The surface this nanobody covers is a patchwork of loops, helices and short stretches of strand, with hydrophobic side chains lying among charged ones. It belongs to the N-terminal Rossmann domain of ketol-acid reductoisomerase (KARI) from Streptococcus pneumoniae.

Target sequence: VQMEYEKDVKVAALDGKKIAVIGYGSQGHAHAQNLRDSGRDVIIGVRPGKSFDKAKEDGFDTYTVAEATKLADVIMILAPDEIQQELYEAEIAPNLEAGNAVGFAHGFNIHFEFIKVPADVDVFMCAPKGPGHLVRRTYEEGFGVPALYAVYQDATGNAKNIAMDWCKGVGAARVGLLET

Starting nanobody: EVQLVESGGGLVQPGGSLRLSCAASGRTDNILLMAWYRQAPGKGRELVAGITLPGNTNYADSVKGRFTISRDNAKNTLYLQMNSLRPEDTAVYYCVALEFDFFAPSPDLPGYYEYWGQGTLVTVSS

Folding the sequences together gives this model.
């Protein structure tokens, strides 16, 4: 088992891409804030409510889930597990385009059994091995929380580069990545 | 379980030097990040310096150029060399280790652990 680090992230695959973080809870706020601090073009997709207001207060361009999906090239689904399938089917799937990438932060095989992604879309995972407050805190301290990453579908030939660059952007590559 | 024991604190004059040590014992094979934090009287804990398993380091702006973190993997010991000490460096210094287990599936074992030593006092005063 070989750990990978920032030097192993050879392609800045998120350059020039608009990325949407779907959900602004524990993991969502950490990914969004870390990626913004890493220089990425980050928007938030959440349903109206406290999370919507909080994302706007934190300075993000904030949209409904459907709107954010339409605008973005890379869509990371960080909403709570129990609503992910319904949210995906209702608001994300109808708005995906060929060449998009859809990402997940956990949920190993169970989410992929309940969520069907079009064959012309990349599917990846970036799973930091710690709670969102630790992901944010360690990033601000110049480090990060190590992460697992995976490619479940590579429609573009670029899915692995996207997964690794996402992990770098949230700080995980500073401490270690492991491909699964 | 990981246990961390700091040593090397004491009273020193401004401009002086101290070397802090932190001996780690127990199950240390999944420690990917070690760090020194400090807490001055009446203040919160703050990062001083950290070091990753392959040796990449980061420092708080307030100590950069004066402090050096290092790690002896064979002895499982973390060091902080503190030079050009100032009165504002007065604090209790804590050794911290972050353990990450990529393959811990239990909800009662969240796949990470944060261990703290008891601290060692550094006083910089004339």
């Amino acid at each position: 088992v070989q750990m990978e680090y920032e030097k192993d992230v050879k392609v800045a695959a998120l350059d020039g891409k608009k990325i949407a973080v779907i959900g602004y809870g524990s993991q969502g706020h950490a990914h969004a804030q870390n990626l913004r601090d890493s220089g990425r073009d980050v928007i938030i997709g959440v349903r109206p409510g406290k999370s919507f207001d909080k994302a706007k207060e934190d300075g993000f361009d904030t949209y409904t889930v459907a709107e954010a999906t339409k605008l973005a090239d890379v869509i990371m689904i960080l909403a709570p597990d129990e609503i992910q399938q319904e949210l995906y089917e209702a608001e994300i799937a109808p708005n995906l385009e060929a060449g998009n990438a859809v990402g997940f932060a956990h949920g190993f095989n169970i989410h992929f059994e309940f969520i069907k992604v079009p064959a012309d879309v990349d599917v990846f995972m970036c799973a930091p091995k710690g709670p969102g407050h630790l992901v944010r805190r360690t990033y601000e301290e110049g480090f990060g929380v190590p992460a697992l990453y995976a490619v479940y579908q590579d429609a573009t030939g670029n899915a692995k580069n996207i997964a690794m660059d996402w992990c770098k952007g949230v700080g995980a590559a500073r401490v270690g990545l492991l491909e699964t | 379980e990981v246990q961390l024991v700091e040593s090397g604190g004491g009273l020193v004059q401004p401009g002086g030097s101290l070397r802090l040590s932190c001996a780690a014992s127990g199950r240390t094979d999944n420690i990917l990040l070690m760090a020194w934090y400090r807490q001055a009287p009446g203040k919160g804990r703050e990062l001083v310096a950290g070091i990753t398993l392959p040796g990449n380091t980061n420092y708080a702006d307030s100590v950069k150029g004066r402090f050096t973190i290092s790690r002896d993997n064979a002895k499982n010991t973390l060091y902080l060399q503190m030079n050009s000490l100032r009165p504002e460096d007065t604090a209790v210094y804590y050794c911290v280790a972050l353990e990450f287990d990529f393959f811990a599936p239990s909800p009662d074992l969240p796949g990470y652990y944060e261990y703290w030593g008891q601290g060692t006092l550094v006083t910089v005063s004339s």

All structures and binding effects here are computed predictions, not laboratory measurements. Numbering runs sequentially along each chain, without an antibody scheme, and residues are the binder's unless marked as the target's. Each mutant is made from the baseline, the best design so far, and compared with it.

## Mutant 1

Q: If L33->F is made in CDR1, does binding suffer?

A: Yes, predicted binding suffers badly. Either residue rests against target F143, but with phenylalanine, Y37 loses its hydrogen bond to target R137, and F100 and F102 lose some packing. The ring may unsettle the wider fit.

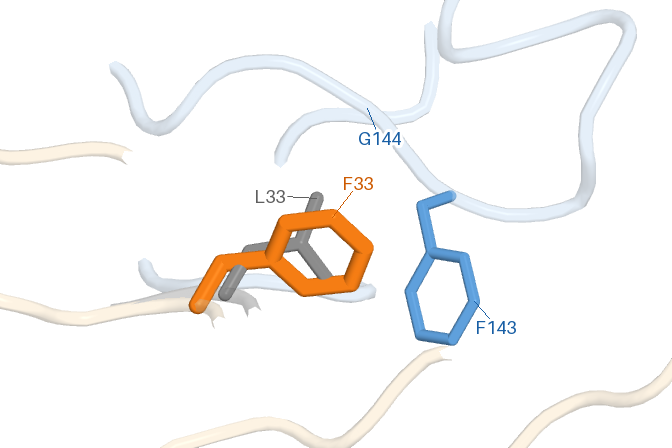
L33->F beside target F143 and G144, with the old side chain gray, the new one orange and target residues blue. The close-ups each come from a single predicted structure, whose polar contacts are dashed; the discussion ignores those that don't recur across predictions.

## Mutant 2

Q: How does Y112->E in CDR3 alter the interaction?

A: The predicted interaction is slightly enhanced, and this mutant becomes the baseline. Tyrosine lies against target P131 and L134, whereas glutamate finds no lasting partner. Neighboring Y113 takes over that patch and adds target G130, perhaps covering it better.

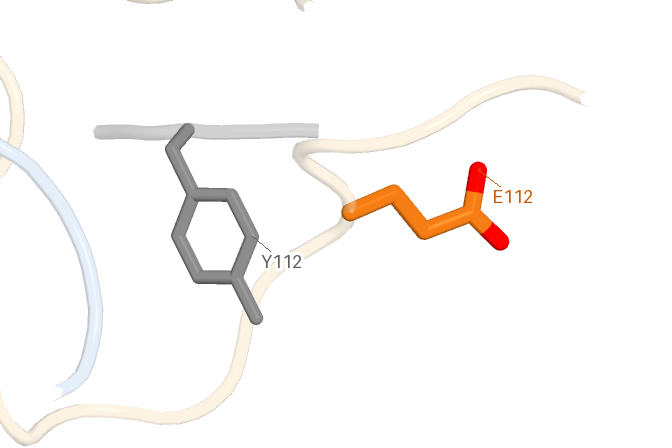
Y112->E, with the old binder laid onto the new pose.

## Mutant 3

Q: Gain, loss or no change from P107->M in CDR3?

A: No predicted change. Proline skims target Q27, P128, G130 and P131, while methionine settles against target H106 and K129. The closer contact brings no evident benefit, so proline stays.

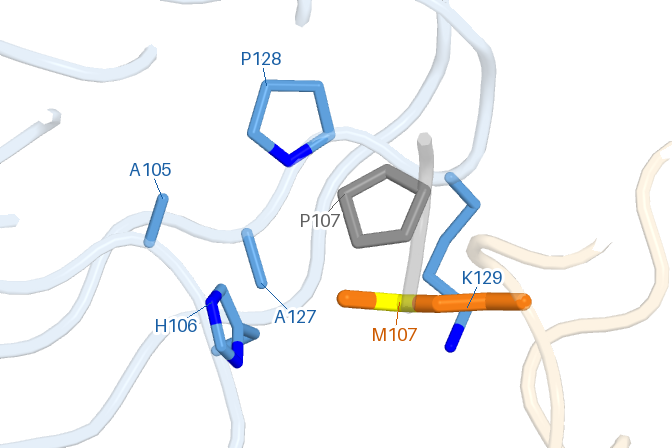
P107->M near target H106, P128 and K129, with the binders overlaid.

## Mutant 4

Q: Does binding get worse or better with T52->F in CDR2?

A: Worse, by prediction. The ring keeps target F143 and adds target V175, but L32, P54 and L98 part from target P146, Y5 and L134, respectively. Bulk here may displace other contacts.

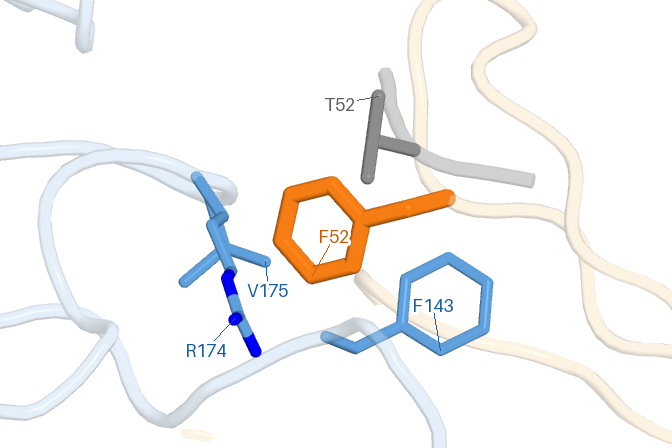
T52->F beside target F143, R174 and V175.

## Mutant 5

Q: Could D108->N with E114->D, both in CDR3, cost the binder some grip?

A: Yes, the modelled grip loosens greatly. D108's hydrogen bond to target Q27 and E114's salt bridge to target R137 vanish, and the pose shifts. Aspartate keeps the charge but may be too short to reach the arginine, although neither mutation is tested alone.

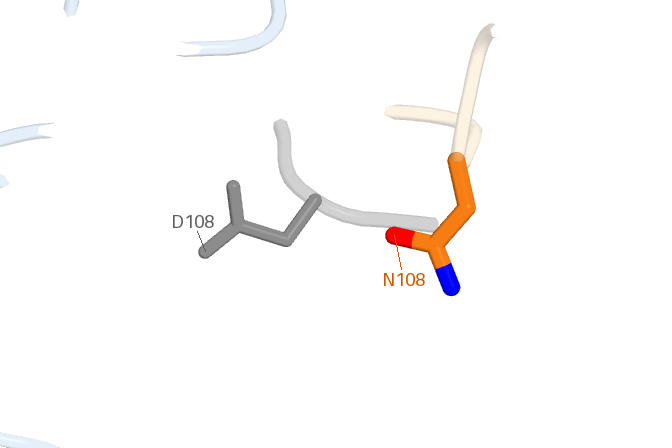
D108->N, with the old binder laid onto the new pose.

## Mutant 6

Q: Is binding enhanced by A104->Q in CDR3?

A: No, it is predicted to be essentially unaltered, and alanine stays. Both residues hydrogen-bond to target K129 through their backbone, which probably makes the side chain secondary.

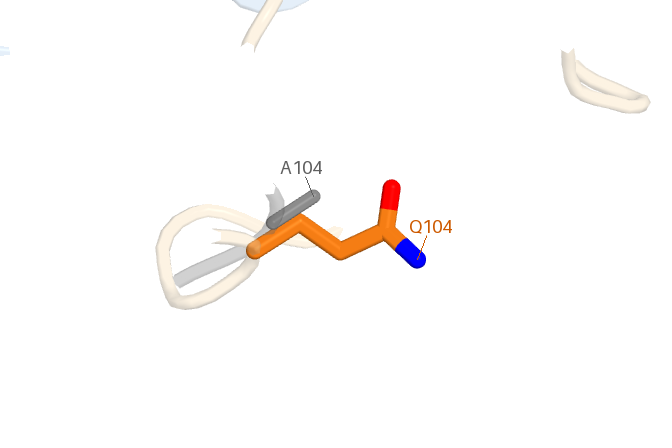
A close view of A104->Q.

## Mutant 7

Q: If F100->N is made in CDR3, does binding suffer?

A: Yes, severely in the model. Phenylalanine covers target V145 and P146; asparagine keeps the proline but trades the valine for target K129. L98 and Y113 also leave target L134. A small polar amide seems a poor substitute in this hydrophobic cluster.

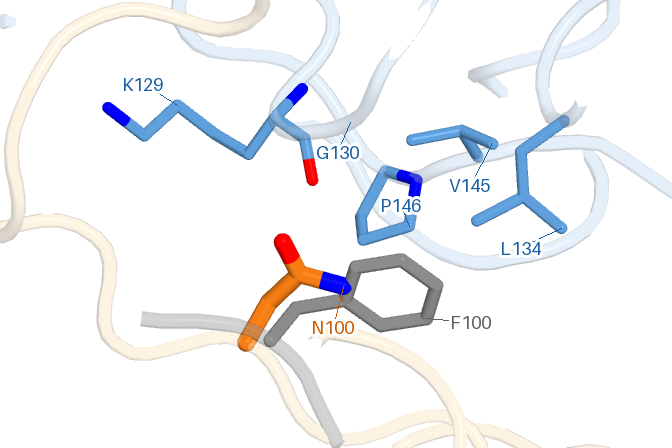
F100->N among target K129, L134, V145 and P146.

## Mutant 8

Q: What does F102->L in CDR3 do to the interaction?

A: It leaves the computed interaction about the same, and the baseline stands. Leucine gives up target A147 but still meets target M3, K129, P146 and L178, so a smaller hydrophobic side chain apparently suffices.

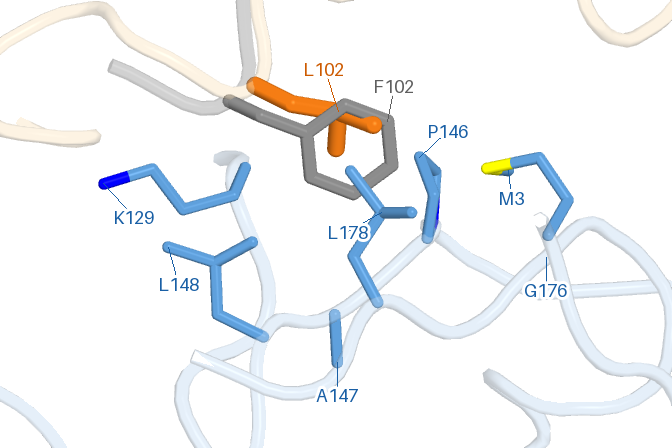
F102->L among target M3, K129, P146, A147, L148 and L178.

## Mutant 9

Q: Gain, loss or no change from P105->D in CDR3?

A: No change is predicted, so proline remains. It only grazes target K129, and aspartate holds no stable contact. The pose shifts, with gains and losses elsewhere that seem to cancel.

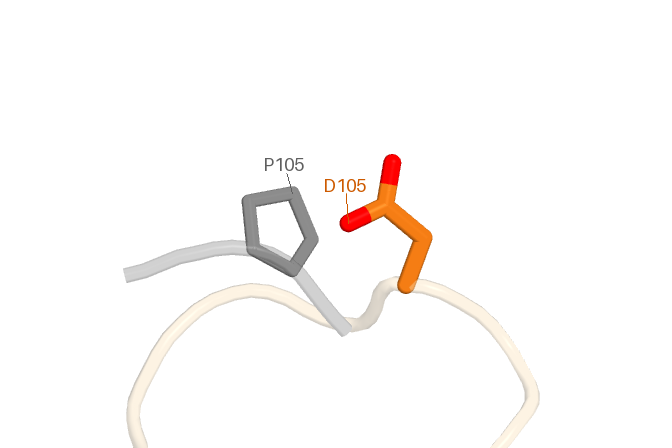
P105->D, with the old binder laid onto the new pose.

## Mutant 10

Q: Is binding worse or better with D108->P and G111->D in CDR3?

A: Most likely neither, the model says, and neither is kept. Position 111 stays free of the target, while position 108 loses its hydrogen bond to target Q27. That bond looks dispensable, though a new contact between P110 and target H133 may compensate.

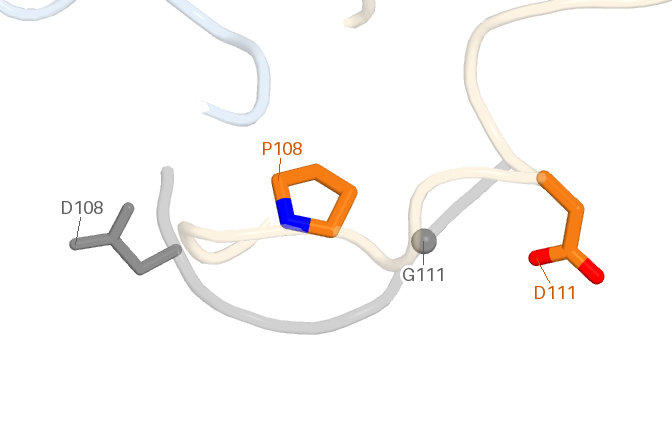
A close view of D108->P and G111->D.

## Mutant 11

Q: Could P54->G with N56->Y in CDR2 cost some grip?

A: No, the predicted grip tightens slightly, and both join the baseline. Glycine largely surrenders proline's contact with target Y5. Where asparagine only brushes target F143, tyrosine lies against target F143 and R174 and hydrogen-bonds to the backbone of target G142. That plausibly helps, but the two mutations' effects cannot be separated.

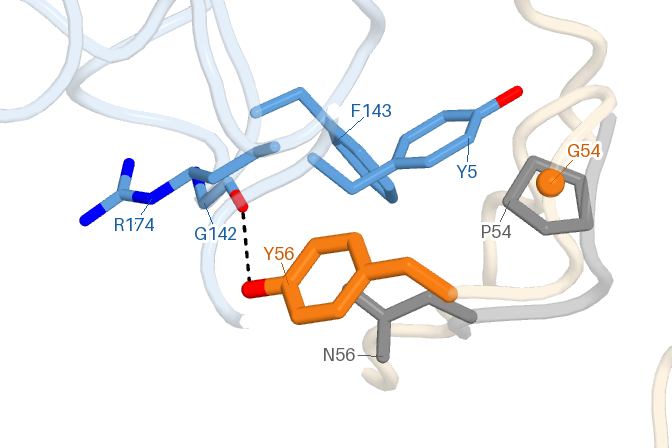
P54->G and N56->Y near target Y5, G142, F143 and R174.

## Mutant 12

Q: Is binding enhanced by P105->E in CDR3?

A: No, computed binding is essentially unaltered, and the baseline holds. Proline has no regular partner here, and glutamate merely skirts target H106. As with aspartate, the charge seems to find little use.

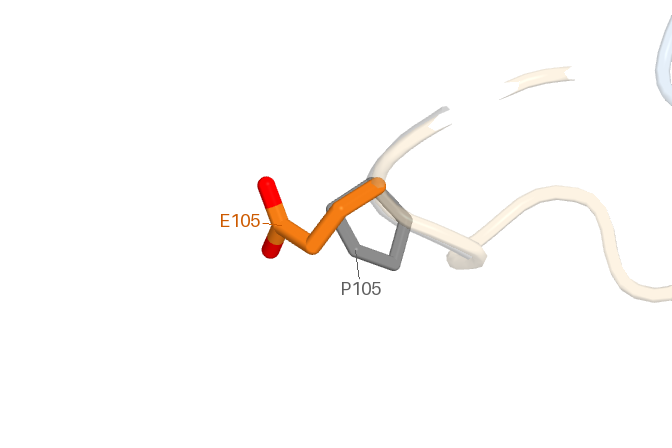
A close view of P105->E.

## Mutant 13

Q: If L98->Y and F102->L are made together in CDR3, does binding suffer?

A: No, it is expected to hold steady, and the pair is left behind. Position 98 swaps packing against target L134 for a hydrogen bond to target R137, while Y37 loses its own bond to that arginine, possibly an even trade. L102 retains most of phenylalanine's partners.

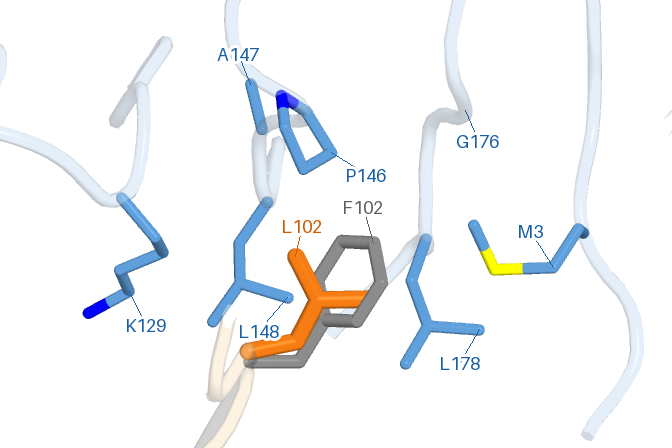
F102->L near target M3, K129, P146, A147 and L148.

## Mutant 14

Q: How does Y113->W in CDR3 alter the interaction?

A: The modelled interaction is diminished. Tryptophan keeps target P131 and L134 but loses target G130, and D108 loses hydrogen bonds to target Q27 and the backbone of target G132. The larger ring may fit this patch less neatly.

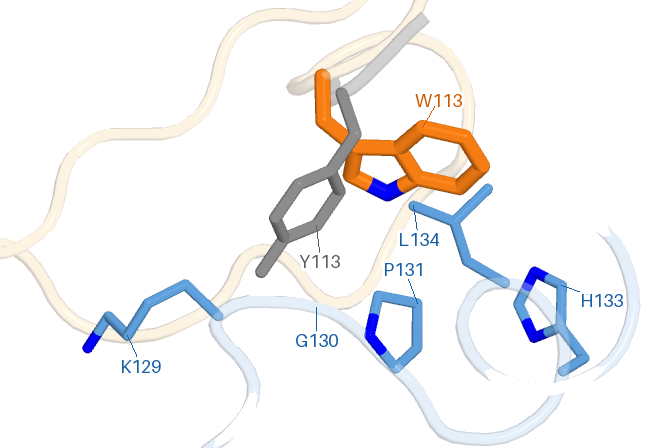
Y113->W beside target G130, P131 and L134.

## Mutant 15

Q: Gain, loss or no change from L98->F in CDR3?

A: A predicted gain, which makes this the baseline. Leucine sits against target L134, whereas phenylalanine only lightly meets target L134, R137 and T138, and D108 loses its bond to target Q27. These contacts do not explain the improvement.

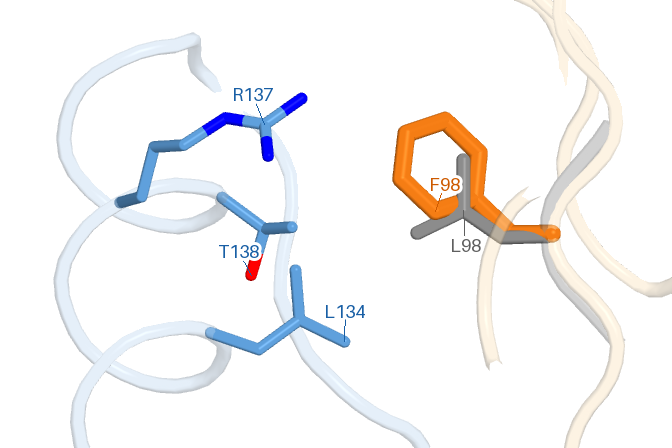
L98->F near target L134, R137 and T138.

## Mutant 16

Q: Does binding get worse or better with L33->Y in CDR1?

A: Neither, by prediction, so leucine stays. Tyrosine keeps target F143 and adds target V175. Ring size alone therefore cannot explain phenylalanine's earlier loss; the hydroxyl or the changed baseline may matter.

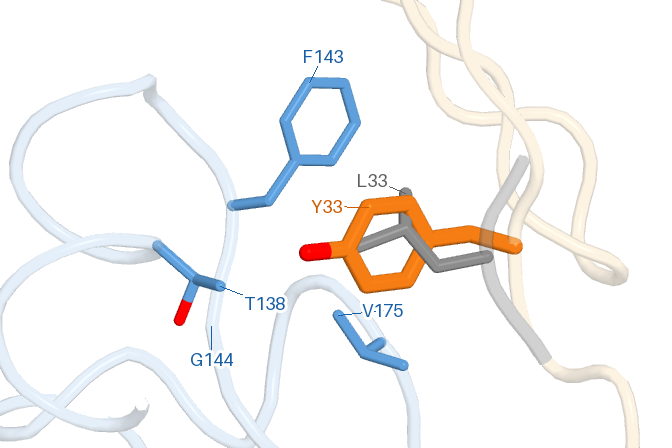
L33->Y beside target T138, F143, G144 and V175.

## Mutant 17

Q: Could F102->L, alone on this baseline, cost some grip?

A: No, the computed grip stays as before, and phenylalanine is retained. Leucine reaches the same target residues, M3, P146, A147, L148 and L178, plus target K129, again suggesting that no ring is needed.

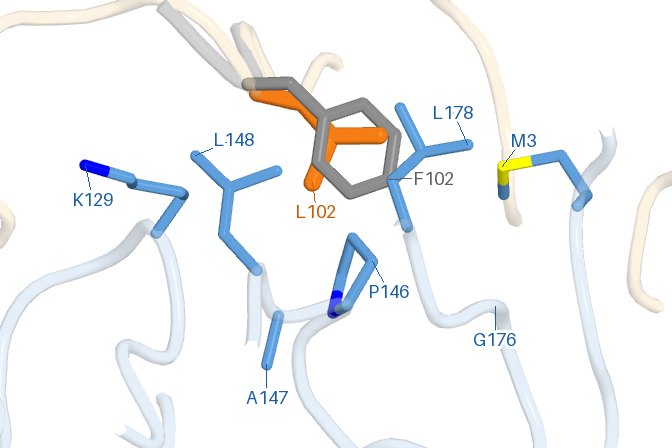
F102->L among target M3, K129, P146, A147, L148 and L178.

## The best design

Mutant 15, carrying P54->G, N56->Y, L98->F and Y112->E, is the best overall. It is predicted to bind far better than the starting design, with a confidently modelled interface.

Final sequence: EVQLVESGGGLVQPGGSLRLSCAASGRTDNILLMAWYRQAPGKGRELVAGITLGGYTNYADSVKGRFTISRDNAKNTLYLQMNSLRPEDTAVYYCVAFEFDFFAPSPDLPGEYEYWGQGTLVTVSS

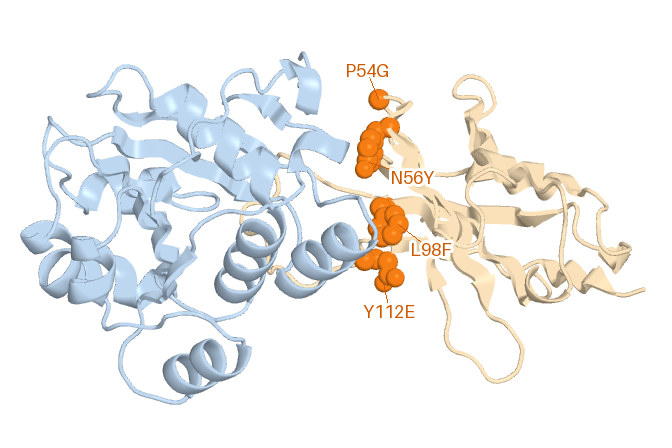
The final complex, with the target pale blue, the binder pale orange and side chains that differ from the start as orange spheres.

## What this target wants

The predictions favor hydrophobic cover from CDR3: phenylalanine at 100 over target L134, V145 and P146, phenylalanine or leucine at 102 near target M3 and L178, and tyrosine at 113 against target G130, P131 and L134. They prefer phenylalanine at 98 and, slightly, glutamate at 112.

Around target F143, they favor L33, T52 and N58, with the G54 and Y56 pair adding a little. Polar anchors complete the modelled interface: E114 forms a salt bridge with target R137, and framework Y37 hydrogen-bonds to target R137 and E141.

The mutations tried at 104, 105 and 107 make little predicted difference. The ones to avoid are asparagine at 100, phenylalanine at 33 or 52, tryptophan at 113, and D108->N combined with E114->D. Each also costs contacts beyond the mutated site, so a side chain is best judged by what happens across the whole interface.